The target is a bacterial DUF1508 domain-containing protein.

Target sequence: MAKFVISRSTNAQYYFTFHGDNGERMLLSEMYVTKQSAINGAGAAKAASPYDKNYSRLTASNNQPYFLLKAENGQVLGVSETYSSTYARDTAIDTMKRTAPSASIVDNT

Starting antibody Fv, numbered sequentially along each chain: VH: EVQLVESGGVVVQPGGSLRLSCAASGFTYIVLYSSWVRQAPGKGLEWVSLILFLGGTTYYADSVKGRFTISRDNSKNSLYLQMSSLRAEDTALYYCASETYDSWDYGDPIDYVWGKGTTVTVSS VL: DIQMTQSPSSLSASVGDRVTITCQASQVIDTALNWYQQKPGKAPKLLIYDASKLQTGVPSRFSGSGSGTDFTFTISSLQPEDIATYYCQQVYSYPYTFGPGTKVDIK

Backbone model:
């Protein structure tokens, strides 16, 4: 079941990840000082996720594709893993656009 | 799977400048934050600096603030520490460390990875 | 700045012994405390974060507890490969600070 998960980092801050229906992690957020800020960030990512214009398609230094999800103002909300092909990356974007808008936010702290 | 390798440590005179590098290798390299930590010969660990991944916000120990600058170049998978106005007390083995992912499978742990260190010696 | 102390500064114990190390913060840090192991000539390794959470791949004989200002690190049954110096570190507020370390040896 697709979900945003709030987690605690090893430097006592908070972040969220997005997980698809198979449990695969698809997005990693920035760090937040408070849990509520991380929850709010997950909400922003959820709201941004349906719109293709909010995804930036990039290539990592190892030549593997990845993407960023951005807010309307251009702020980076999260980064994907790297993929073996642009097809795999674009499929993941399509999955995220379909599943993230209705995903629940789960506190795993 | 993720490996960090520091470089750039040398013998340098007081007042000098030096840039340390920390190169990451590995299949998937996603970082939550990165730090520099140093250890003077025969002494304990001292936190030096930290940079957050997405926001790029930086933090420094009081002893290095104004003299050291941490930065990251994601296109090169590299972390840097620019040091200036070096003092004898900056002599140490400098480690980089990062909280990273090496896989995106569900349930995979976040790794906290350290490099092997690079030695900076400040002496006249 | 938050100052960290550790006790004892060093200890020797036999294989199989229960080993306990304590760490104190100069002010309340909730559970924002990590424990690291540094074997001779090696880089540190994170064992425990958030006071009591075991890092993946770390043997279950290692544990941590505490909150506020007083923290405890325990090795339930000391093994030869546990010869190391152990450090606590607060990650509650910048600048992050380490304790002075506890050297653990085998008799």
């Amino acid at each position: 079941m697709a979900k945003f998960v709030i987690s605690r980092s090893t430097n006592a801050q908070y972040y969220f990840t997005f997980h698809g229906d198979n449990g695969e992690r698809m997005l990693l957020s920035e760090m937040y000082v408070t849990k509520q800020s991380a929850i709010n960030g997950a909400g922003a990512a959820k709201a941004a996720s349906p719109y293709d214009k909010n995804y930036s398609r990039l290539t990592a230094s190892n030549n593997q594709p990845y993407f960023l999800l951005k807010a309307e103002n251009g702020q980076v909300l999260g980064v994907s893993e790297t993929y073996s092909s642009t097809y795999a990356r674009d499929t993941a974007i399509d999955t995220m656009k379909r599943t993230a808008p209705s995903a629940s936010i789960v506190d795993n702290t | 799977e993720v490996q960090l390798v520091e470089s750039g440590g040398v013998v340098v005179q007081p007042g000098g400048s030096l840039r340390l590098s920390c190169a990451a290798s590995g299949f998937t390299y996603i970082v939550l934050y990165s730090s520099w930590v140093r250890q003077a010969p025969g002494k304990g660990l001292e936190w030096v600096s930290l940079i957050l991944f997405l926001g790029g916000t930086t933090y420094y120990a009081d002893s290095v603030k104004g003299r050291f600058t941490i930065s990251r170049d994601n296109s090169k998978n590299s972390l840097y520490l620019q040091m200036s106005s070096l003092r004898a007390e900056d002599t140490a083995l400098y480690y980089c460390a990062s909280e990273t992912y090496d896989s995106w499978d569900y349930g995979d742990p976040i790794d906290y990875v350290w490099g092997k260190g690079t030695t900076v010696t400040v002496s006249s | 700045d938050i100052q960290m102390t550790q006790s004892p500064s060093s200890l020797s114990a036999s294989v199989g012994d229960r080993v306990t190390i304590t760490c104190q913060a100069s002010q309340v840090i909730d559970t924002a405390l990590n424990w690291y192991q540094q074997k001779p000539g090696k880089a540190p390794k994170l064992l425990i974060y958030d006071a009591s959470k075991l890092q993946t791949g770390v043997p279950s004989r290692f544990s941590g507890s505490g909150s506020g200002t007083d923290f405890t690190f325990t090795i339930s049954s000391l093994q030869p490969e546990d010869i190391a110096t152990y450090y606590c570190q607060q990650v509650y507020s910048y600048p992050y600070t380490f304790g002075p370390g506890t050297k653990v040896d085998i008799k």

Every structure and binding effect below is a model's prediction, plausible perhaps, but never measured.

## Heavy Y101D

Predicted affinity rises with heavy Y101D, in CDR-H3. The tyrosine lies against target R25 and L28, whereas aspartate forms a salt bridge with R25 and hydrogen-bonds to target Y15. Pairing the charges may help, though so may simply shedding a bulky ring. This mutant becomes the incumbent, the design that later mutants build on.

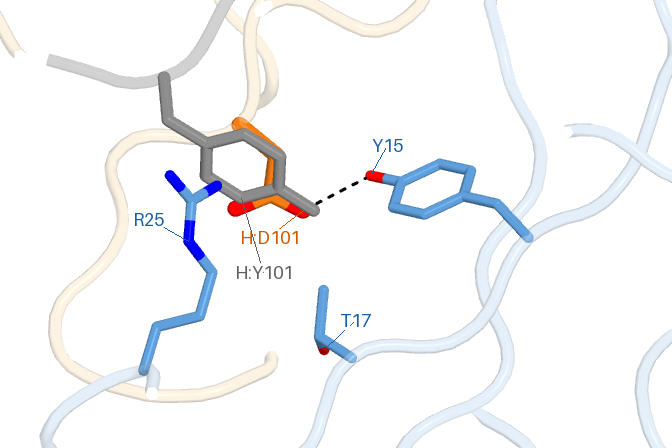
Heavy Y101D near target Y15 and R25, with the old binder laid onto the new pose (old side chain gray, new orange, target blue). Here and below, any dashes link polar atoms that lie close in one sampled model; the text goes by what most predictions agree on, which may be fewer bonds.

## Heavy Y29M + L32I + D105L

Heavy Y29M + L32I + D105L leaves computed binding about level. In CDR-H1, position 29 has no lasting contact either way, and isoleucine at 32 keeps leucine's partners, target Y15, L28 and M31. In CDR-H3, L105 settles against target G23. The incumbent stays.

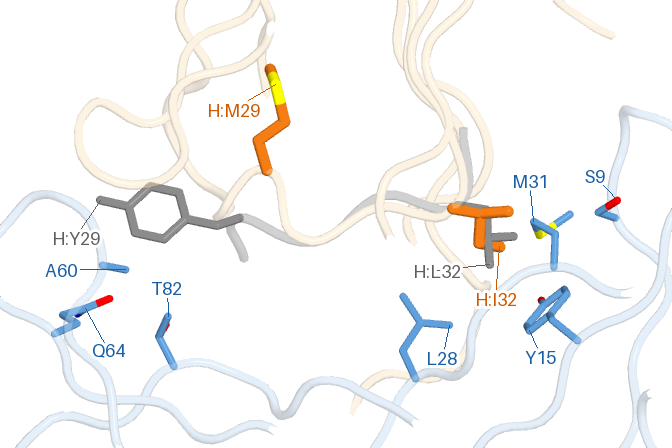
Heavy L32I and Y29M, with target Y15, L28, M31 and T82.

## Heavy L50I + Y106I, light K53I

The mutant heavy L50I + heavy Y106I + light K53I is predicted to bind worse. Heavy 50 and light 53 hardly reach the target. In CDR-H3, position 106 keeps target K3 and V5 but trades N108 for H19, while heavy D101 loses target Y15. The missing aromatic ring is one possible cause.

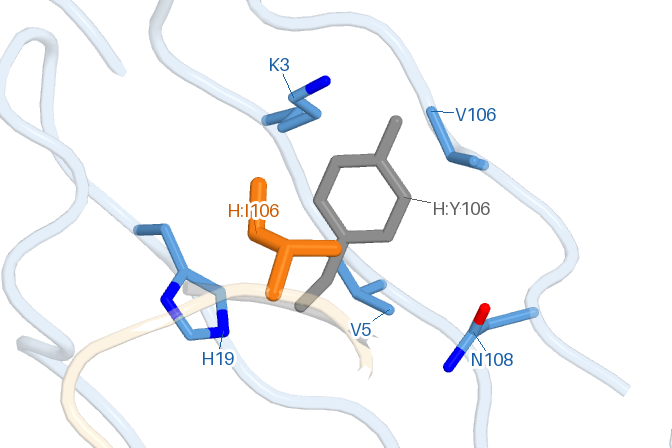
Heavy Y106I among target K3, V5, H19 and N108.

## Heavy T28Y + E99L

With heavy T28Y + E99L, predicted affinity falls steeply, and the model cannot place the antibody reliably. Heavy T28 has no stable partner, but E99 in CDR-H3 hydrogen-bonds to both the backbone and side chain of target T10. Leucine's side chain can make neither bond, so it is the likelier culprit.

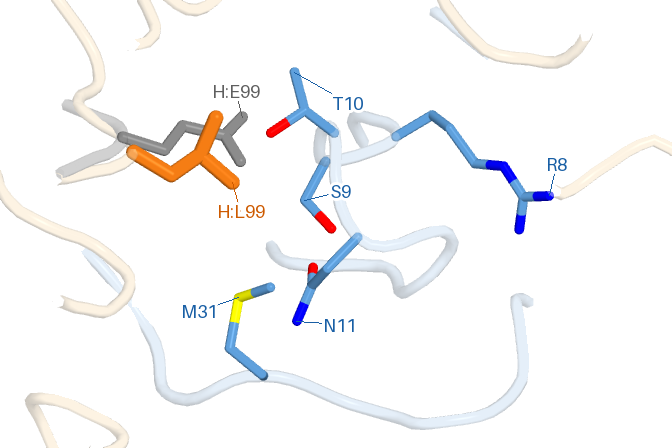
Heavy E99L laid onto the earlier pose, beside target S9, T10 and N11.

## Heavy L54P

Heavy L54P, in CDR-H2, has a roughly neutral predicted effect. Leucine touches target S29, E30, V76, G78 and V79, while proline only grazes E30. That broad contact seems to contribute less than its size suggests. The incumbent keeps its leucine.

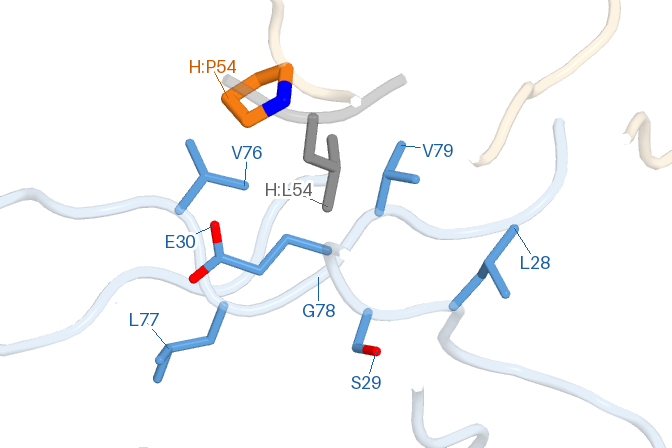
Heavy L54P facing target S29, E30, V76 and V79.

## Heavy Y33Q + light D50Y

Computed binding goes down sharply for heavy Y33Q + light D50Y, leaving no trustworthy complex. In the incumbent, heavy Y33 (CDR-H1) hydrogen-bonds to target T10 and rests on N11, while light D50 (CDR-L2) forms a salt bridge with target R8. Losing the ring, the charge or both could explain the drop.

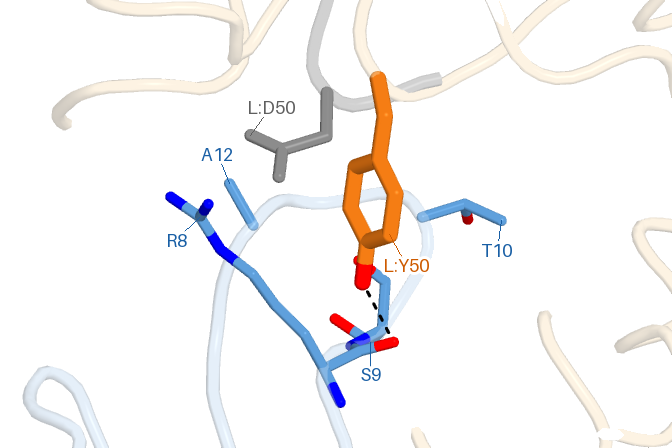
Light D50Y next to target R8, S9 and T10.

## Heavy S103K

Heavy S103K, in CDR-H3, is predicted to bind about as well as the incumbent and is not kept. Serine brushes target H19 and R25, and lysine only brushes R25, so the added charge gains no salt bridge.

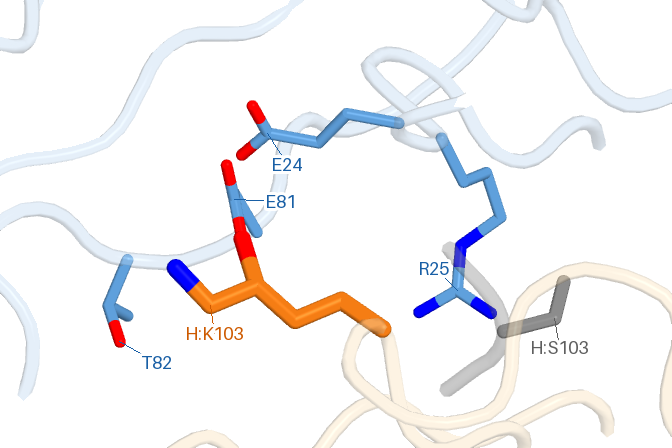
Heavy S103K near target E24, R25 and E81, with the old binder laid onto the new pose.

## Heavy L54Q

Predicted affinity holds steady with heavy L54Q. Of leucine's target partners, glutamine retains only E30. As with proline, the hydrophobic contact with target V76 and V79 looks dispensable. The incumbent is unchanged.

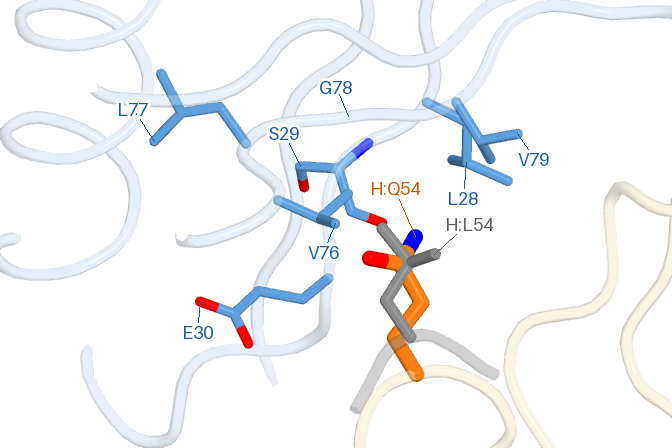
Heavy L54Q with target E30, V76 and V79.

## Heavy I30M + Y33S + F53V

Heavy I30M + Y33S + F53V is predicted to impair binding severely, and the antibody's position becomes uncertain. In the incumbent, heavy I30 (CDR-H1) and F53 (CDR-H2) both meet target V79, with I30 also reaching L28. Serine at heavy 33 is probably too short to replace tyrosine's bond to target T10, though disturbed hydrophobic packing could matter too.

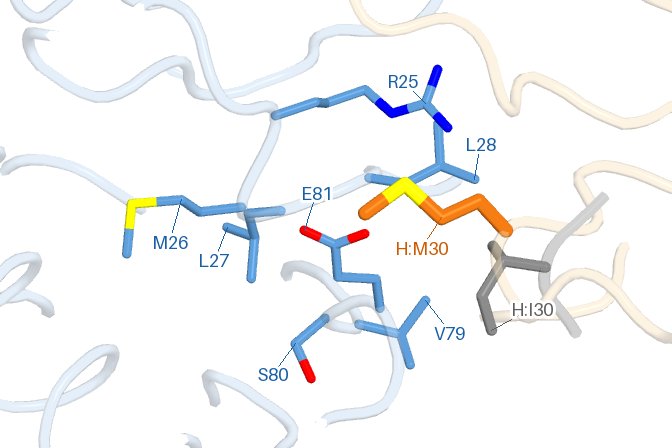
Heavy I30M beside target L28, V79 and E81.

## Heavy Y29R + L32I + E99I

For heavy Y29R + L32I + E99I, the predicted effect is strongly negative, with no dependable structure to inspect. L32I was tolerated earlier, and Y29 has no firm contact to lose. Suspicion again falls on removing heavy E99's hydrogen bonds to target T10, although the new arginine may contribute.

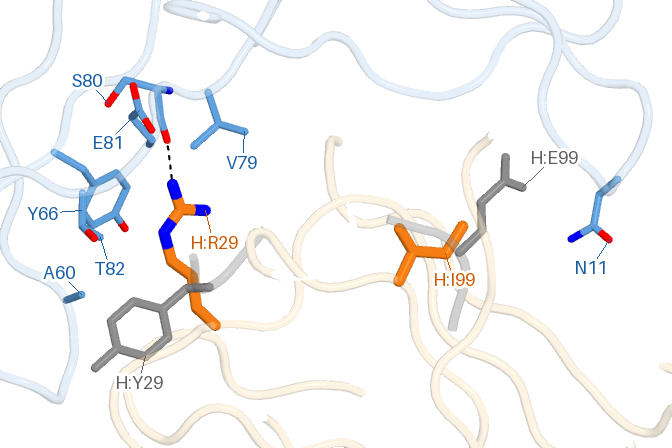
Heavy Y29R and E99I, with target N11, E81 and T82.

## Light Y49F

The framework substitution light Y49F makes little difference to computed binding. Either ring sits against target T10, suggesting that the hydroxyl is unnecessary. The incumbent retains tyrosine.

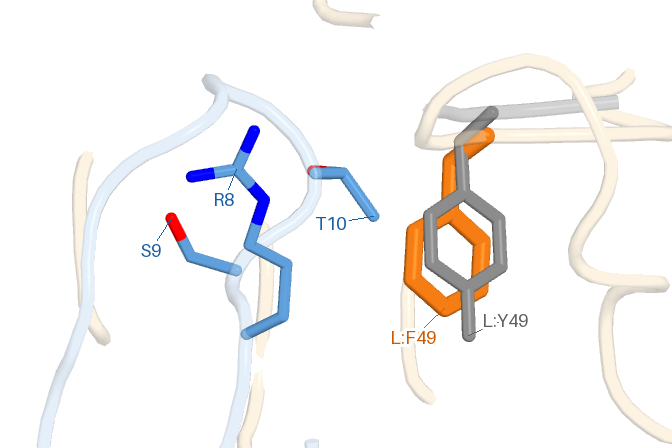
Light Y49F alongside target R8, S9 and T10.

## Heavy I30L + G55S + I110F

With heavy I30L + G55S + I110F, predicted affinity rises greatly. In CDR-H3, I110 touches only target T10, whereas phenylalanine reaches Y15, R25 and L28, and heavy D101 gives up its contact with Y15. Heavy L30 keeps target L28 and swaps V79 for E81, while position 55 in CDR-H2 stays off the interface.

A ring suits aromatic and aliphatic neighbours, making F110 a plausible contributor, but no substitution is tested alone. All three enter the new incumbent.

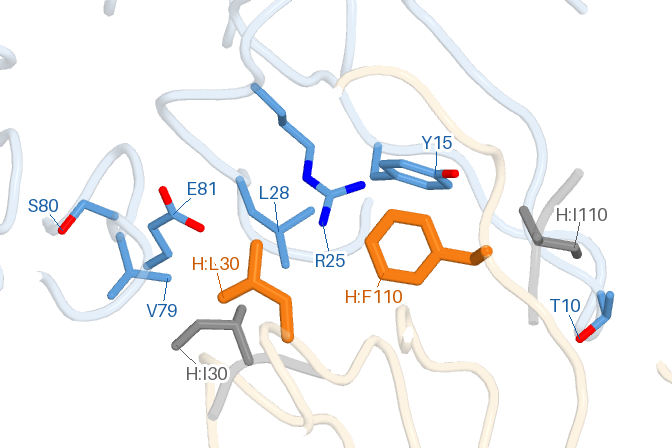
Heavy I30L and I110F among target Y15, R25, L28 and E81.

## Heavy L54Y + D101N + F110Y

Heavy L54Y + D101N + F110Y is predicted to bind far worse. Heavy Y54 gains a hydrogen bond to the backbone of target V76, neutral N101 loses the salt bridge to target R25, and Y110 keeps target Y15 but lets go of R25 and L28. A hydroxyl may fit poorly at 110, or a large ring at 54, but the effects cannot be separated.

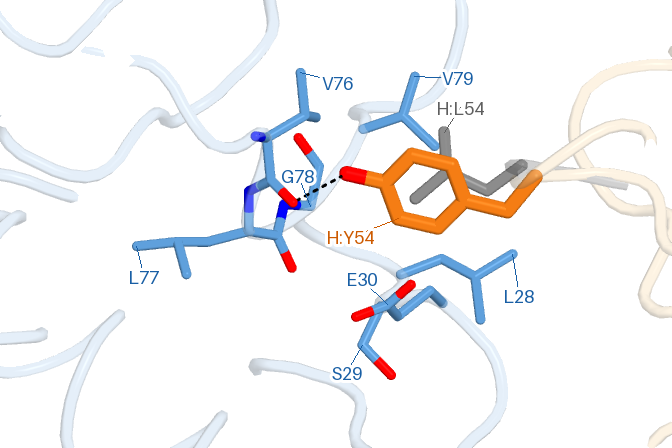
Heavy L54Y near target S29, E30, V76 and G78.

## Heavy L54V + D101G

Computed binding goes up with heavy L54V + D101G, which becomes the incumbent. Valine keeps target E30 and exchanges V76 and V79 for L28 and S29. Glycine gives up the salt bridge to target R25, and heavy F110 loses R25 and L28, but the backbones of heavy S103 and W104 now hydrogen-bond to R25.

Glycine's flexibility may let CDR-H3 resettle around that arginine, though valine could share the credit. The salt bridge is evidently not essential.

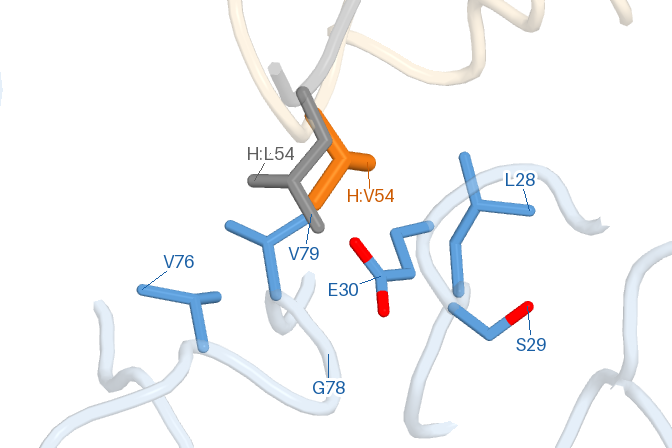
Heavy L54V beside target L28, S29 and E30.

## Heavy Y106L + light V91I

Heavy Y106L + light V91I lowers predicted affinity. Heavy 106 still meets target G23, and light 91 in CDR-L3 adds target A12 to its contact with N11. Heavy D105 loses a backbone hydrogen bond to target R25, but the contacts offer no clear explanation. Both mutants that remove the ring at heavy 106 fare worse, each alongside other changes.

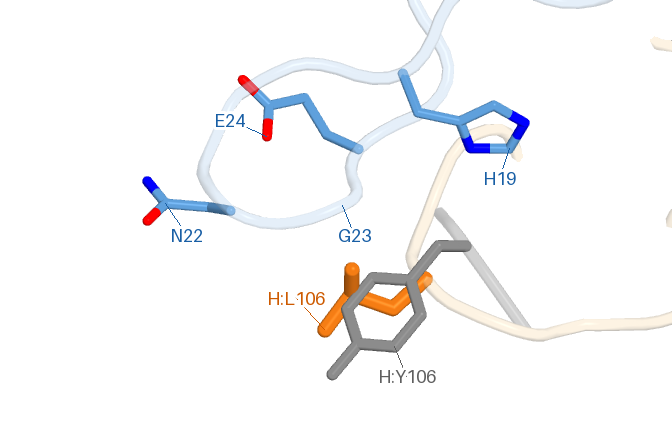
Heavy Y106L near target H19, G23 and E24.

## Heavy W104S

Heavy W104S, in CDR-H3, leaves predicted affinity about the same and is not kept. Tryptophan spans target R25 through L28, plus S80 and E81, while serine just skims E24. New contacts may compensate: heavy S103 hydrogen-bonds to target E81, and heavy L30 and F110 reach target R25.

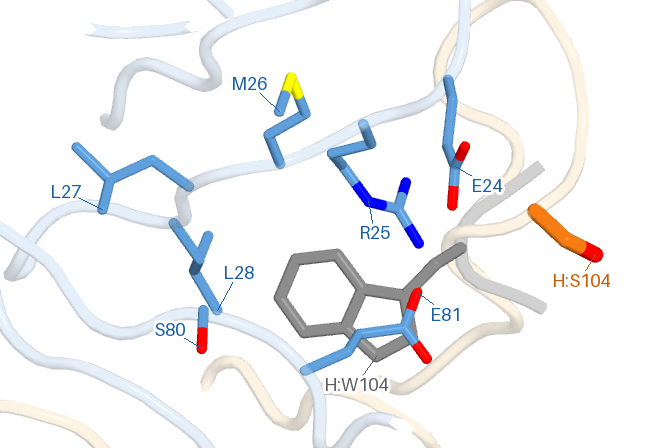
Heavy W104S with target E24, R25, L28 and E81.

## What the target wants

The best design overall carries heavy I30L + L54V + G55S + Y101G + I110F. It is predicted to bind far better than the start, with a confidently modelled interface.

Final sequence: VH: EVQLVESGGVVVQPGGSLRLSCAASGFTYLVLYSSWVRQAPGKGLEWVSLILFVSGTTYYADSVKGRFTISRDNSKNSLYLQMSSLRAEDTALYYCASETGDSWDYGDPFDYVWGKGTTVTVSS VL: DIQMTQSPSSLSASVGDRVTITCQASQVIDTALNWYQQKPGKAPKLLIYDASKLQTGVPSRFSGSGSGTDFTFTISSLQPEDIATYYCQQVYSYPYTFGPGTKVDIK

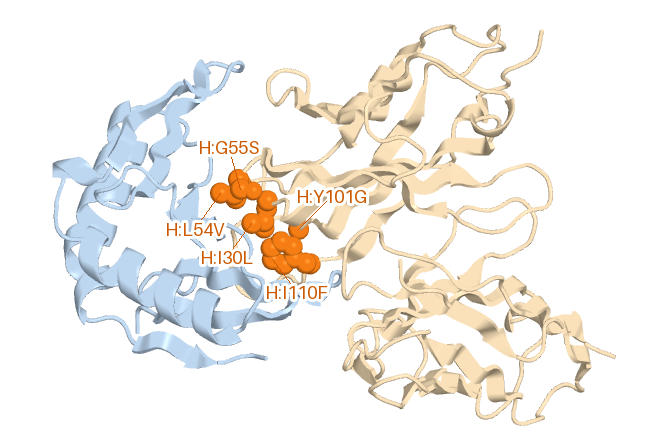
The final complex, with the target pale blue, the binder pale orange and side chains changed from the start as orange spheres.

The predictions favor a polar grip on target R8, T10 and N11. Keep glutamate at heavy 99 and tyrosine at heavy 33 to hydrogen-bond to T10, and an acid at light 50 to pair with R8. Every mutant altering one of these loses much of its computed binding, although each carries other substitutions.

Around target Y15, L28 and M31, they favor hydrophobic side chains: aliphatic ones at heavy 30 and 32, and phenylalanine at heavy 110. Target R25 appears well served by CDR-H3 backbone hydrogen bonds, with a small residue at heavy 101. Heavy 54 and 104 accept replacements that make much less contact, so a large footprint need not mark an essential residue.

The predictions argue against hydrophobic residues at heavy 99 and, more tentatively, against removing the ring at heavy 106 or combining tyrosines at heavy 54 and 110 with asparagine at 101.